# Shaping a minibinder to the helical face of a hemerythrin-like protein

The binder covers a helical surface of a bacterial hemerythrin-like domain-containing protein, where exposed hydrophobic side chains lie among charged and polar ones. It is a 65-residue minibinder that presents mainly its second and third helices. All structures here are models, and every effect on binding comes from calculation rather than experiment.

Target sequence: MPEVMTNQWAAQVLAEHEHLRELIADLKTFLEAPRPKIGEKGSHTWSSELSQRLVTLHDELFRHFRFEDEGGMVEELSVAHPRFADRINEVVAEHPQMLKAVRGIMVDALSYSEGEKPEDPQLRRVLAVLDQLAEHERKETDLIQRAEYRDTGAAD

Starting binder: MSIEEEIEKLLEKYLKYKDESAEIFSKIYTILVREAPDDKKLIKKFKKLLKKAVEKEAKEAKEAQ

Predicted starting complex, target first:
């Protein structure tokens, strides 16, 4: 019989959040470093490295969101902690838009590989999407930790 | 089958099977950036097609709300 209030899914989600935070931080550091101009030596390598980081981020996000959406976490949390159900549902409802935003910046990043000039507004959009992901992750982490903490000590 | 033909088949699936769209998008993108990173003509062609597909997804998601 599966445990009604298992911390295994929470530990996995929180560990995945730590990994996603590291990917976002690495991407931000990469983007903030000086980059070659379009057409100069190194511009193709920079574009390839950006695209590789973005596809890794997309795949990890997709896998993570699928685990949260379809792995039973939302259902178990909603049954065990009805007071958090609306808030966790609101947070997970953000997942489709987050993935689409990431796909949008991935398509934009292909411009550097084809020799189109990257614009500073395009890079700002990439950073804005990364900030939105980080904020989403923080909200979700806070809700999960509050639910887990209440289970272990404070709940009646 | 050529890389271009492989991507064209994947793009057709991407547009048809919305439940699998994230996985199919990732396959197309990976081919473009890992298997054909130097093929600028191929990338330019499929960037335009992917951009239209992503914009269509965003439009449909907004209307479903």
């Amino acid at each position: 019989m599966p445990e009604v209030m298992t911390n295994q899914w929470a530990a996995q989600v929180l560990a995945e959040h730590e990994h996603l935070r590291e990917l976002i931080a690495d991407l931000k550091t990469f983007l903030e470093a000086p980059r070659p101009k379009i057409g100069e030596k190194g511009s193709h390598t920079w574009s390839s490295e950006l695209s590789q980081r973005l596809v890794t981020l997309h795949d990890e996000l997709f896998r993570h969101f699928r685990f949260e959406d379809e792995g039973g976490m939302v259902e178990e949390l909603s049954v065990a902690h009805p007071r958090f159900a609306d808030r966790i549902n609101e947070v997970v409802a953000e997942h489709p838009q987050m993935l689409k935003a990431v796909r949008g910046i991935m398509v934009d990043a292909l411009s550097y590989s084809e020799g189109e000039k990257p614009e500073d507004p395009q890079l700002r959009r990439v950073l804005a999407v990364l900030d939105q992901l980080a904020e989403h992750e923080r909200k979700e982490t806070d809700l999960i930790q509050r639910a887990e903490y209440r289970d272990t000590g404070a709940a009646d | 089958m050529s890389i271009e033909e492989e991507i064209e088949k994947l793009l057709e699936k991407y547009l048809k099977y919305k439940d699998e769209s994230a996985e199919i998008f990732s396959k197309i993108y990976t081919i473009l950036v890992r298997e054909a990173p130097d093929d600028k003509k191929l990338i330019k062609k499929f960037k335009k097609l992917l951009k239209k597909a992503v914009e269509k997804e965003a439009k449909e998601a907004k209307e479903a709300q």

At the outset, binder F25 and Y29 cover a patch formed by target V55, M106, V107 and L110. Nearby, binder E23 pairs with target R66, and binder E57 with target R103. Each variant is made from, and compared with, the best design so far.

## 1. K56E and A58G

Binder K56, in helix 3, has no lasting contact with the target, while A58, in the following loop, grazes target K100. The variant outperforms the start in silico, and both replacements are kept. Neither new residue engages the target, but the backbone of binder E57 gains a hydrogen bond to target K100, while binder D38 loses one to target H44. A more flexible, more acidic segment may settle better beside the basic lysine.

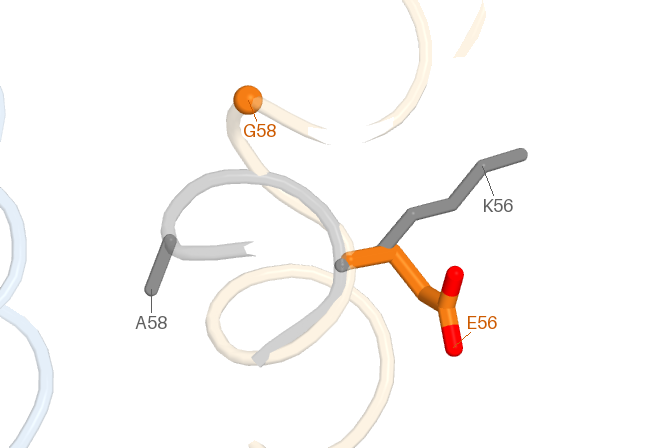
K56E and A58G, with the old binder overlaid on the new pose, old side chains gray and new ones orange; target residues, blue in close-ups, are too distant to appear. Only one of the repeated predictions is pictured each time, with dashes for its possible hydrogen bonds; the text counts only contacts that most of the models share.

## 2. V33T and E57Y

Binder V33, in helix 2, rests against target S51. Binder E57 bonds to target K100 through its backbone and forms a salt bridge with R103. The predicted effect is negative. Threonine preserves the contact at 33, but tyrosine only brushes target R103, and the bridge from binder E23 to target R66 also disappears. Lost charge pairing probably outweighs new hydrogen bonds elsewhere.

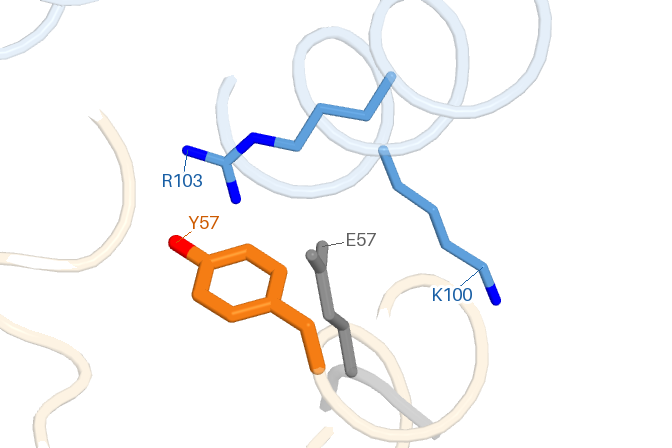
E57Y with target K100 and R103.

## 3. A22Y and F25M

In helix 2, binder A22 meets target F62, and F25 lies across target R103, M106 and V107. Predicted binding is much weaker. Tyrosine still meets target F62, but methionine retains only R103. A flexible chain may cover the hydrophobic patch less well than a flat ring, though extra bulk at 22 could also contribute.

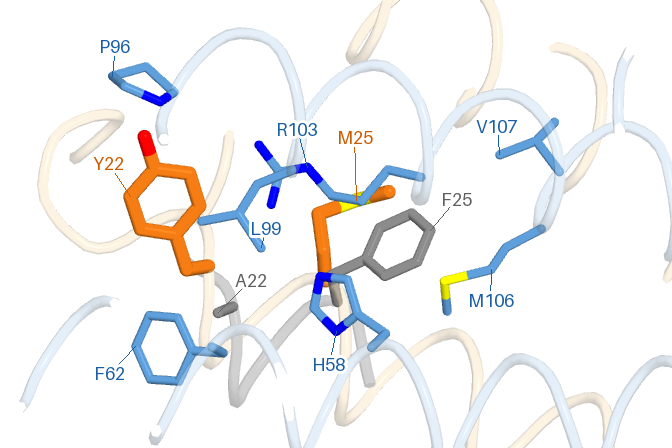
A22Y and F25M among target residues including F62, R103, M106 and V107.

## 4. V54L and E57R

Binder V54, in helix 3, leans on target R103, the salt-bridge partner of binder E57. The calculation disfavors this variant. Leucine maintains the contact, whereas arginine disengages from the target, plausibly because its positive charge is repelled by K100 and R103.

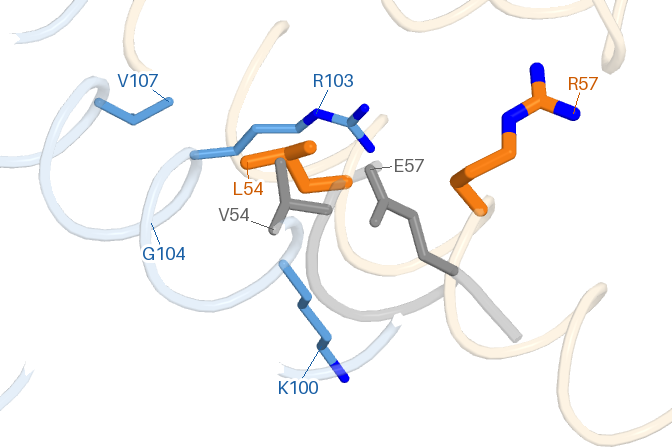
V54L and E57R near target K100, R103 and V107.

## 5. S21D and V33A

In helix 2, binder S21 skims target R103, and V33 contacts target S51. Predicted binding is essentially unchanged, and neither replacement is kept. Aspartate lightly touches target F62, and alanine loosens the contact with S51. Binder R34 gains hydrogen bonds to target S48 and S51, perhaps offsetting the loss of binder E23's bridge to target R66.

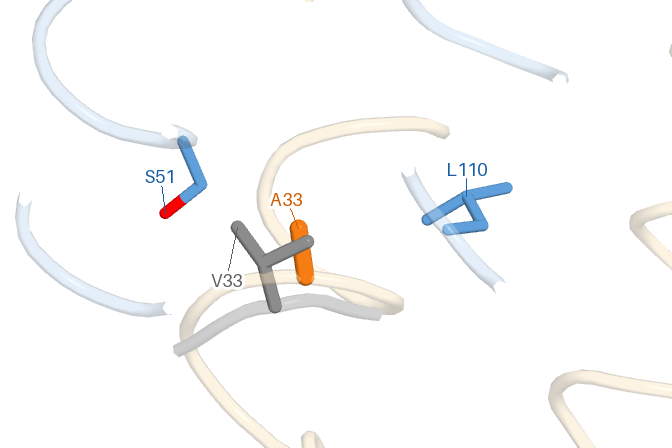
V33A with target S51 and L110.

## 6. F25A and V54A

Binder F25 and V54 both adjoin target R103, with the ring also covering M106 and V107. The variant underperforms by a wide margin in silico, and the binder can no longer be placed reliably. Trimming both side chains presumably removes too much of the nonpolar surface that seats it.

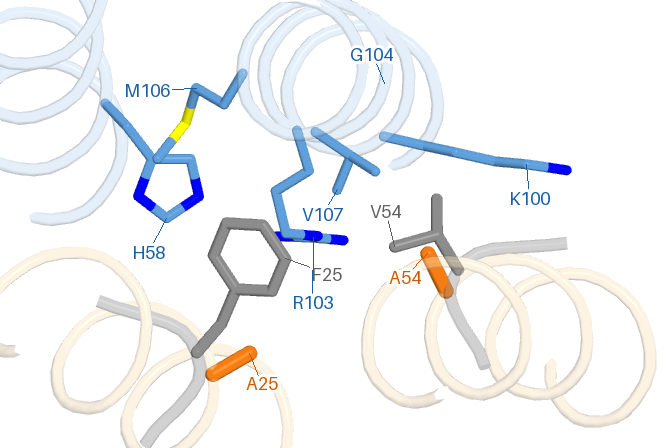
F25A and V54A near target R103, M106 and V107.

## 7. A22L and I43L

Binder A22 faces target F62, and I43, in helix 3, sits against target L110. This pair is predicted to weaken binding. Leucine at 22 reaches both F62 and R103 of the target, while leucine at 43 retains only a glancing contact with L110. Crowding at the first site or looser packing at the second could be responsible.

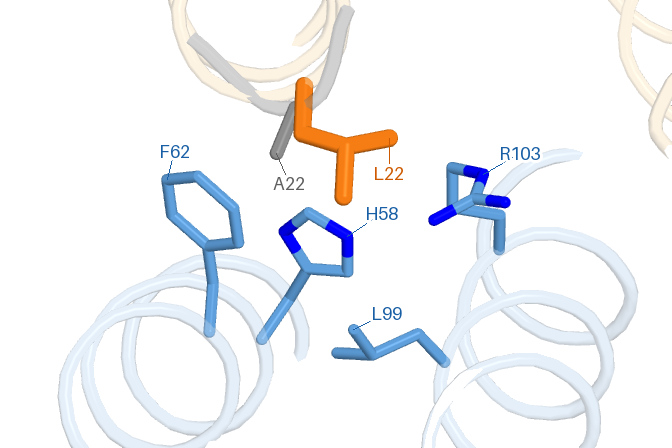
A22L with target H58, F62, L99 and R103.

## 8. E23I and Y29L

In helix 2, binder E23 touches target F62 and pairs with R66. Binder Y29 spans target S51, V55, M106 and L110, with a hydrogen bond to the M106 backbone. Predicted binding is weaker. Isoleucine keeps only target F62, and leucine only M106 and L110. These nonpolar side chains can supply neither the salt bridge nor the hydrogen bond, which likely explains the decline.

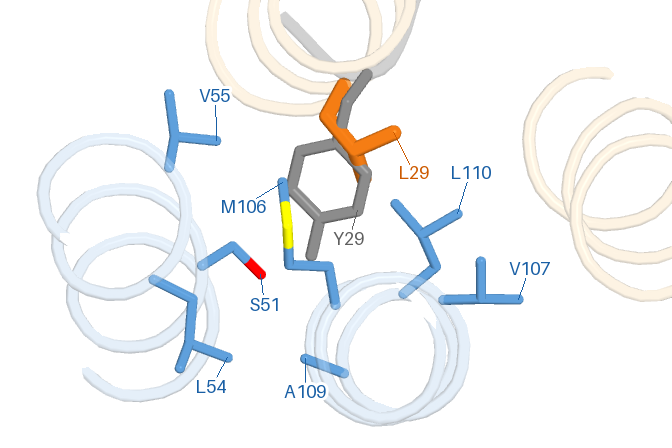
Y29L near target S51, V55, M106 and L110.

## 9. T30K and K47R

Binder T30, in helix 2, just reaches target V55. Binder K47, in helix 3, runs along target V107, L110 and S111 and hydrogen-bonds to the serine. The calculation favors the variant, which becomes the best design so far. Lysine at 30 lays its hydrocarbon stem on target V55 and forms a salt bridge with D59. Arginine keeps the packing at 47 without the hydrogen bond. The new bridge is a plausible source of the gain, although the replacements are not tested separately.

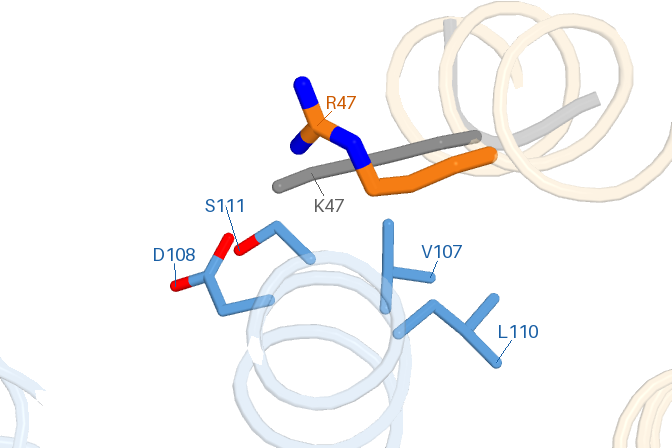
K47R with target V107, D108, L110 and S111.

## 10. K27E and R34N

In helix 2, binder K27 makes no persistent target contact, while R34 lies against target Q52 and hydrogen-bonds to it. The predicted effect is neutral, so the best design so far stands. Glutamate stays clear of the target and asparagine preserves the hydrogen bond, suggesting that arginine's length and charge matter little here.

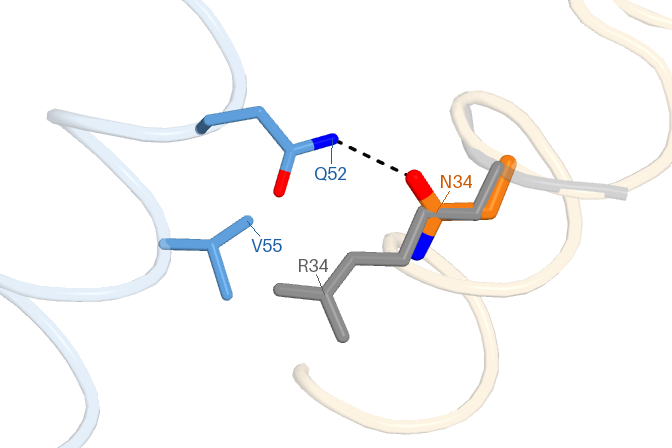
R34N with target Q52 and V55.

## 11. A22L and F25I

Binder A22 borders target F62, and F25 covers target R103, M106 and V107. The predicted effect is strongly negative. The binder adopts a different pose, with leucine off the target and isoleucine against target L110. A larger residue at 22 and a branched one at 25 apparently fit the original arrangement poorly.

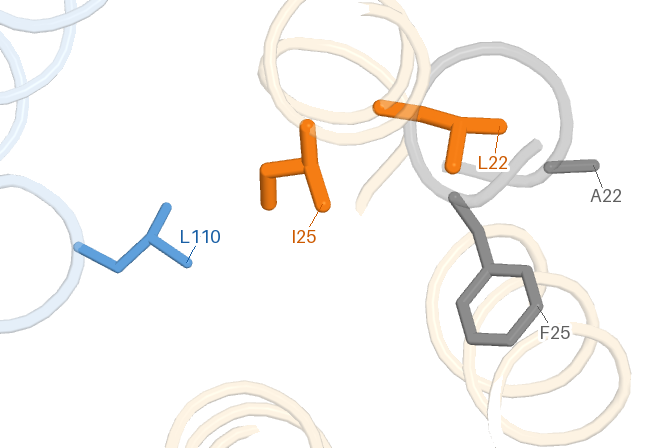
A22L and F25I with target L110, the old binder overlaid on the new pose.

## 12. Y29D and K30L

Binder Y29 covers target V55, M106 and L110 and hydrogen-bonds to S51 and the M106 backbone. Binder K30 pairs with target D59. These replacements are predicted to weaken binding greatly, and no dependable pose emerges. Aspartate would bring charge onto a hydrophobic patch and leucine would forfeit the salt bridge, so either may contribute.

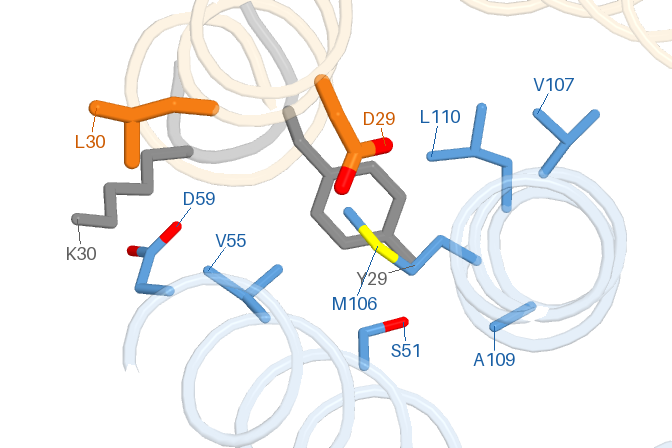
Y29D and K30L near target V55, D59, M106 and L110.

## 13. L15E and E57K

Binder L15, in helix 1, lies outside the interface, whereas E57 engages target K100 and R103. The variant underperforms in silico. Neither new residue holds a target contact. Lysine repeats the behavior of arginine at 57, supporting the inference that this basic corner prefers an acidic partner.

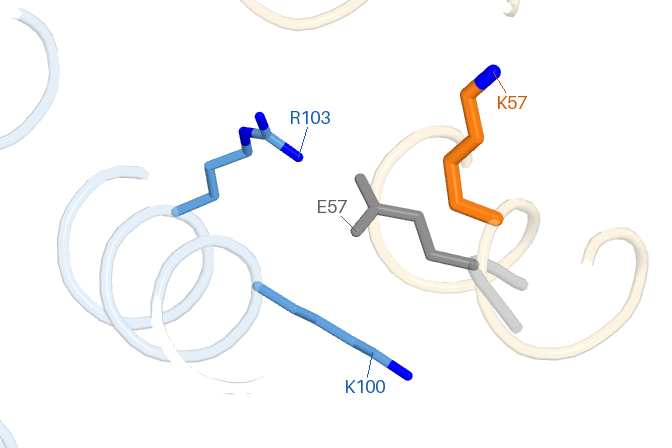
E57K with target K100 and R103.

## 14. S21R and A22G

Binder S21 grazes target R103, and A22 rests on target F62. Predicted binding is stronger, and both replacements are carried forward. Arginine still only grazes target R103, while glycine lies lightly against H58, F62 and R103. Binder F25 gains target H58, binder L32 regains target L110, and the backbone of binder D19 bonds to target R66, although binder Y29 loses its bond to target S51. Removing the methyl group may let helix 2 sit closer, but arginine's share is unresolved.

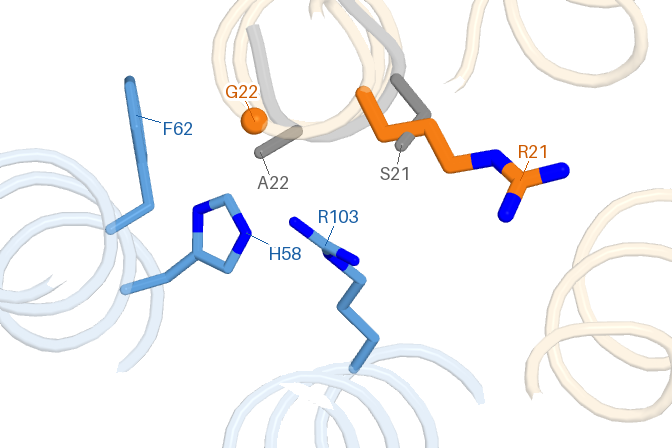
S21R and A22G with target H58, F62 and R103.

## 15. R34V and E55P

Binder R34 hydrogen-bonds to target Q52, and the backbone of binder E55, late in helix 3, bonds to target K100. The calculation disfavors the pair. Valine leaves the target, and the backbone bonds to target K100 from both 55 and 57 vanish, despite gains elsewhere. Proline's constrained ring probably distorts the end of the helix.

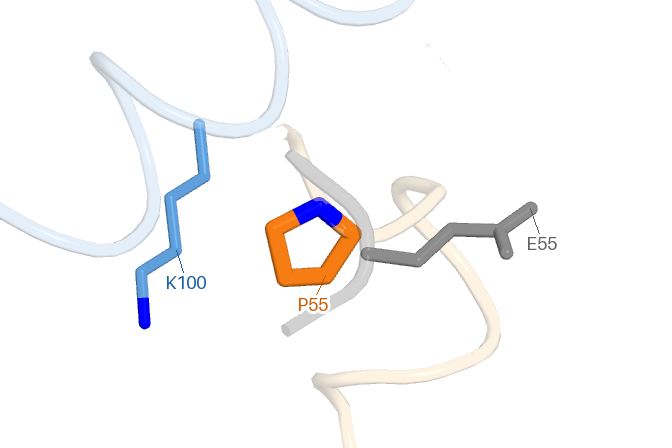
E55P with target K100.

## 16. R34V and R47G

Binder R34 again starts against target Q52, and R47 lies along target V107, L110 and S111. The variant performs about equally in silico and is not adopted. Valine loses target Q52 and glycine offers little contact, but binder I43 settles on target L110, perhaps compensating. This tolerance of R34V points to proline as the likelier problem in the preceding variant.

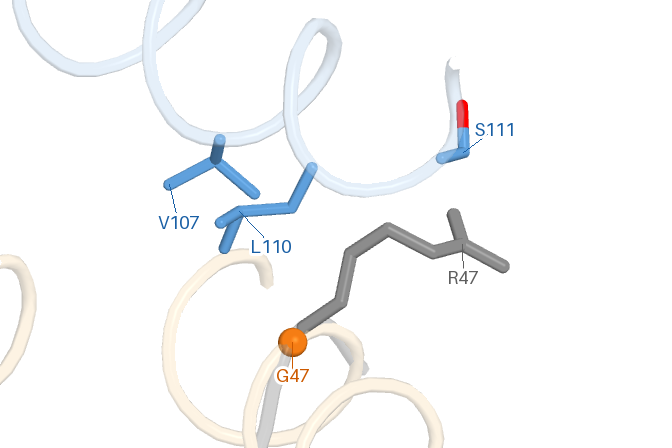
R47G with target V107, L110 and S111.

## What the target asks of a binder

The best design overall is variant 14, which combines S21R, A22G, T30K, K47R, K56E and A58G. Its modelled interface is confident, and its predicted binding is far stronger than that of the start.

Final binder: MSIEEEIEKLLEKYLKYKDERGEIFSKIYKILVREAPDDKKLIKKFRKLLKKAVEEEGKEAKEAQ

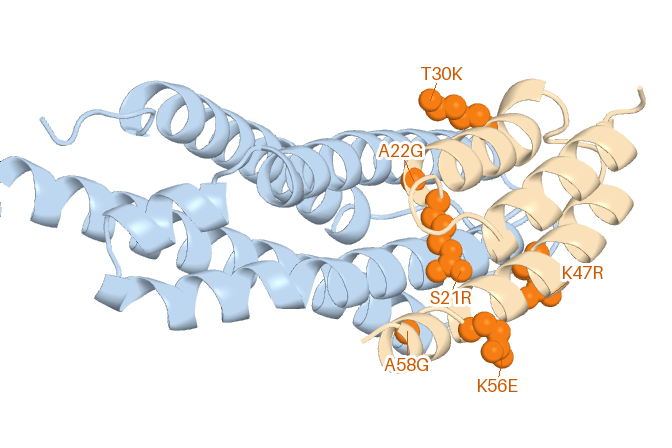
The final complex, with the target pale blue, the binder pale orange and side chains that differ from the start shown as orange spheres.

Because replacements come in pairs, preferences at single positions remain inferences. The predictions favor an aromatic center: phenylalanine at binder position 25 over target H58, R103, M106 and V107, and tyrosine at 29 over target V55 and L110, bonded to the M106 backbone. Beside it, they favor a very small residue at 22, facing target F62.

Around this center, the models favor complementary charges: lysine at binder position 30 for target D59, glutamate at 57 for target R103 and, less certainly, glutamate at 23 for target R66. Binder positions 33, 34 and 47 appear more forgiving. The calculations argue against removing either aromatic ring, adding bulk at 22, placing a positive charge at 57, or introducing proline at 55, where the binder's backbone meets target K100.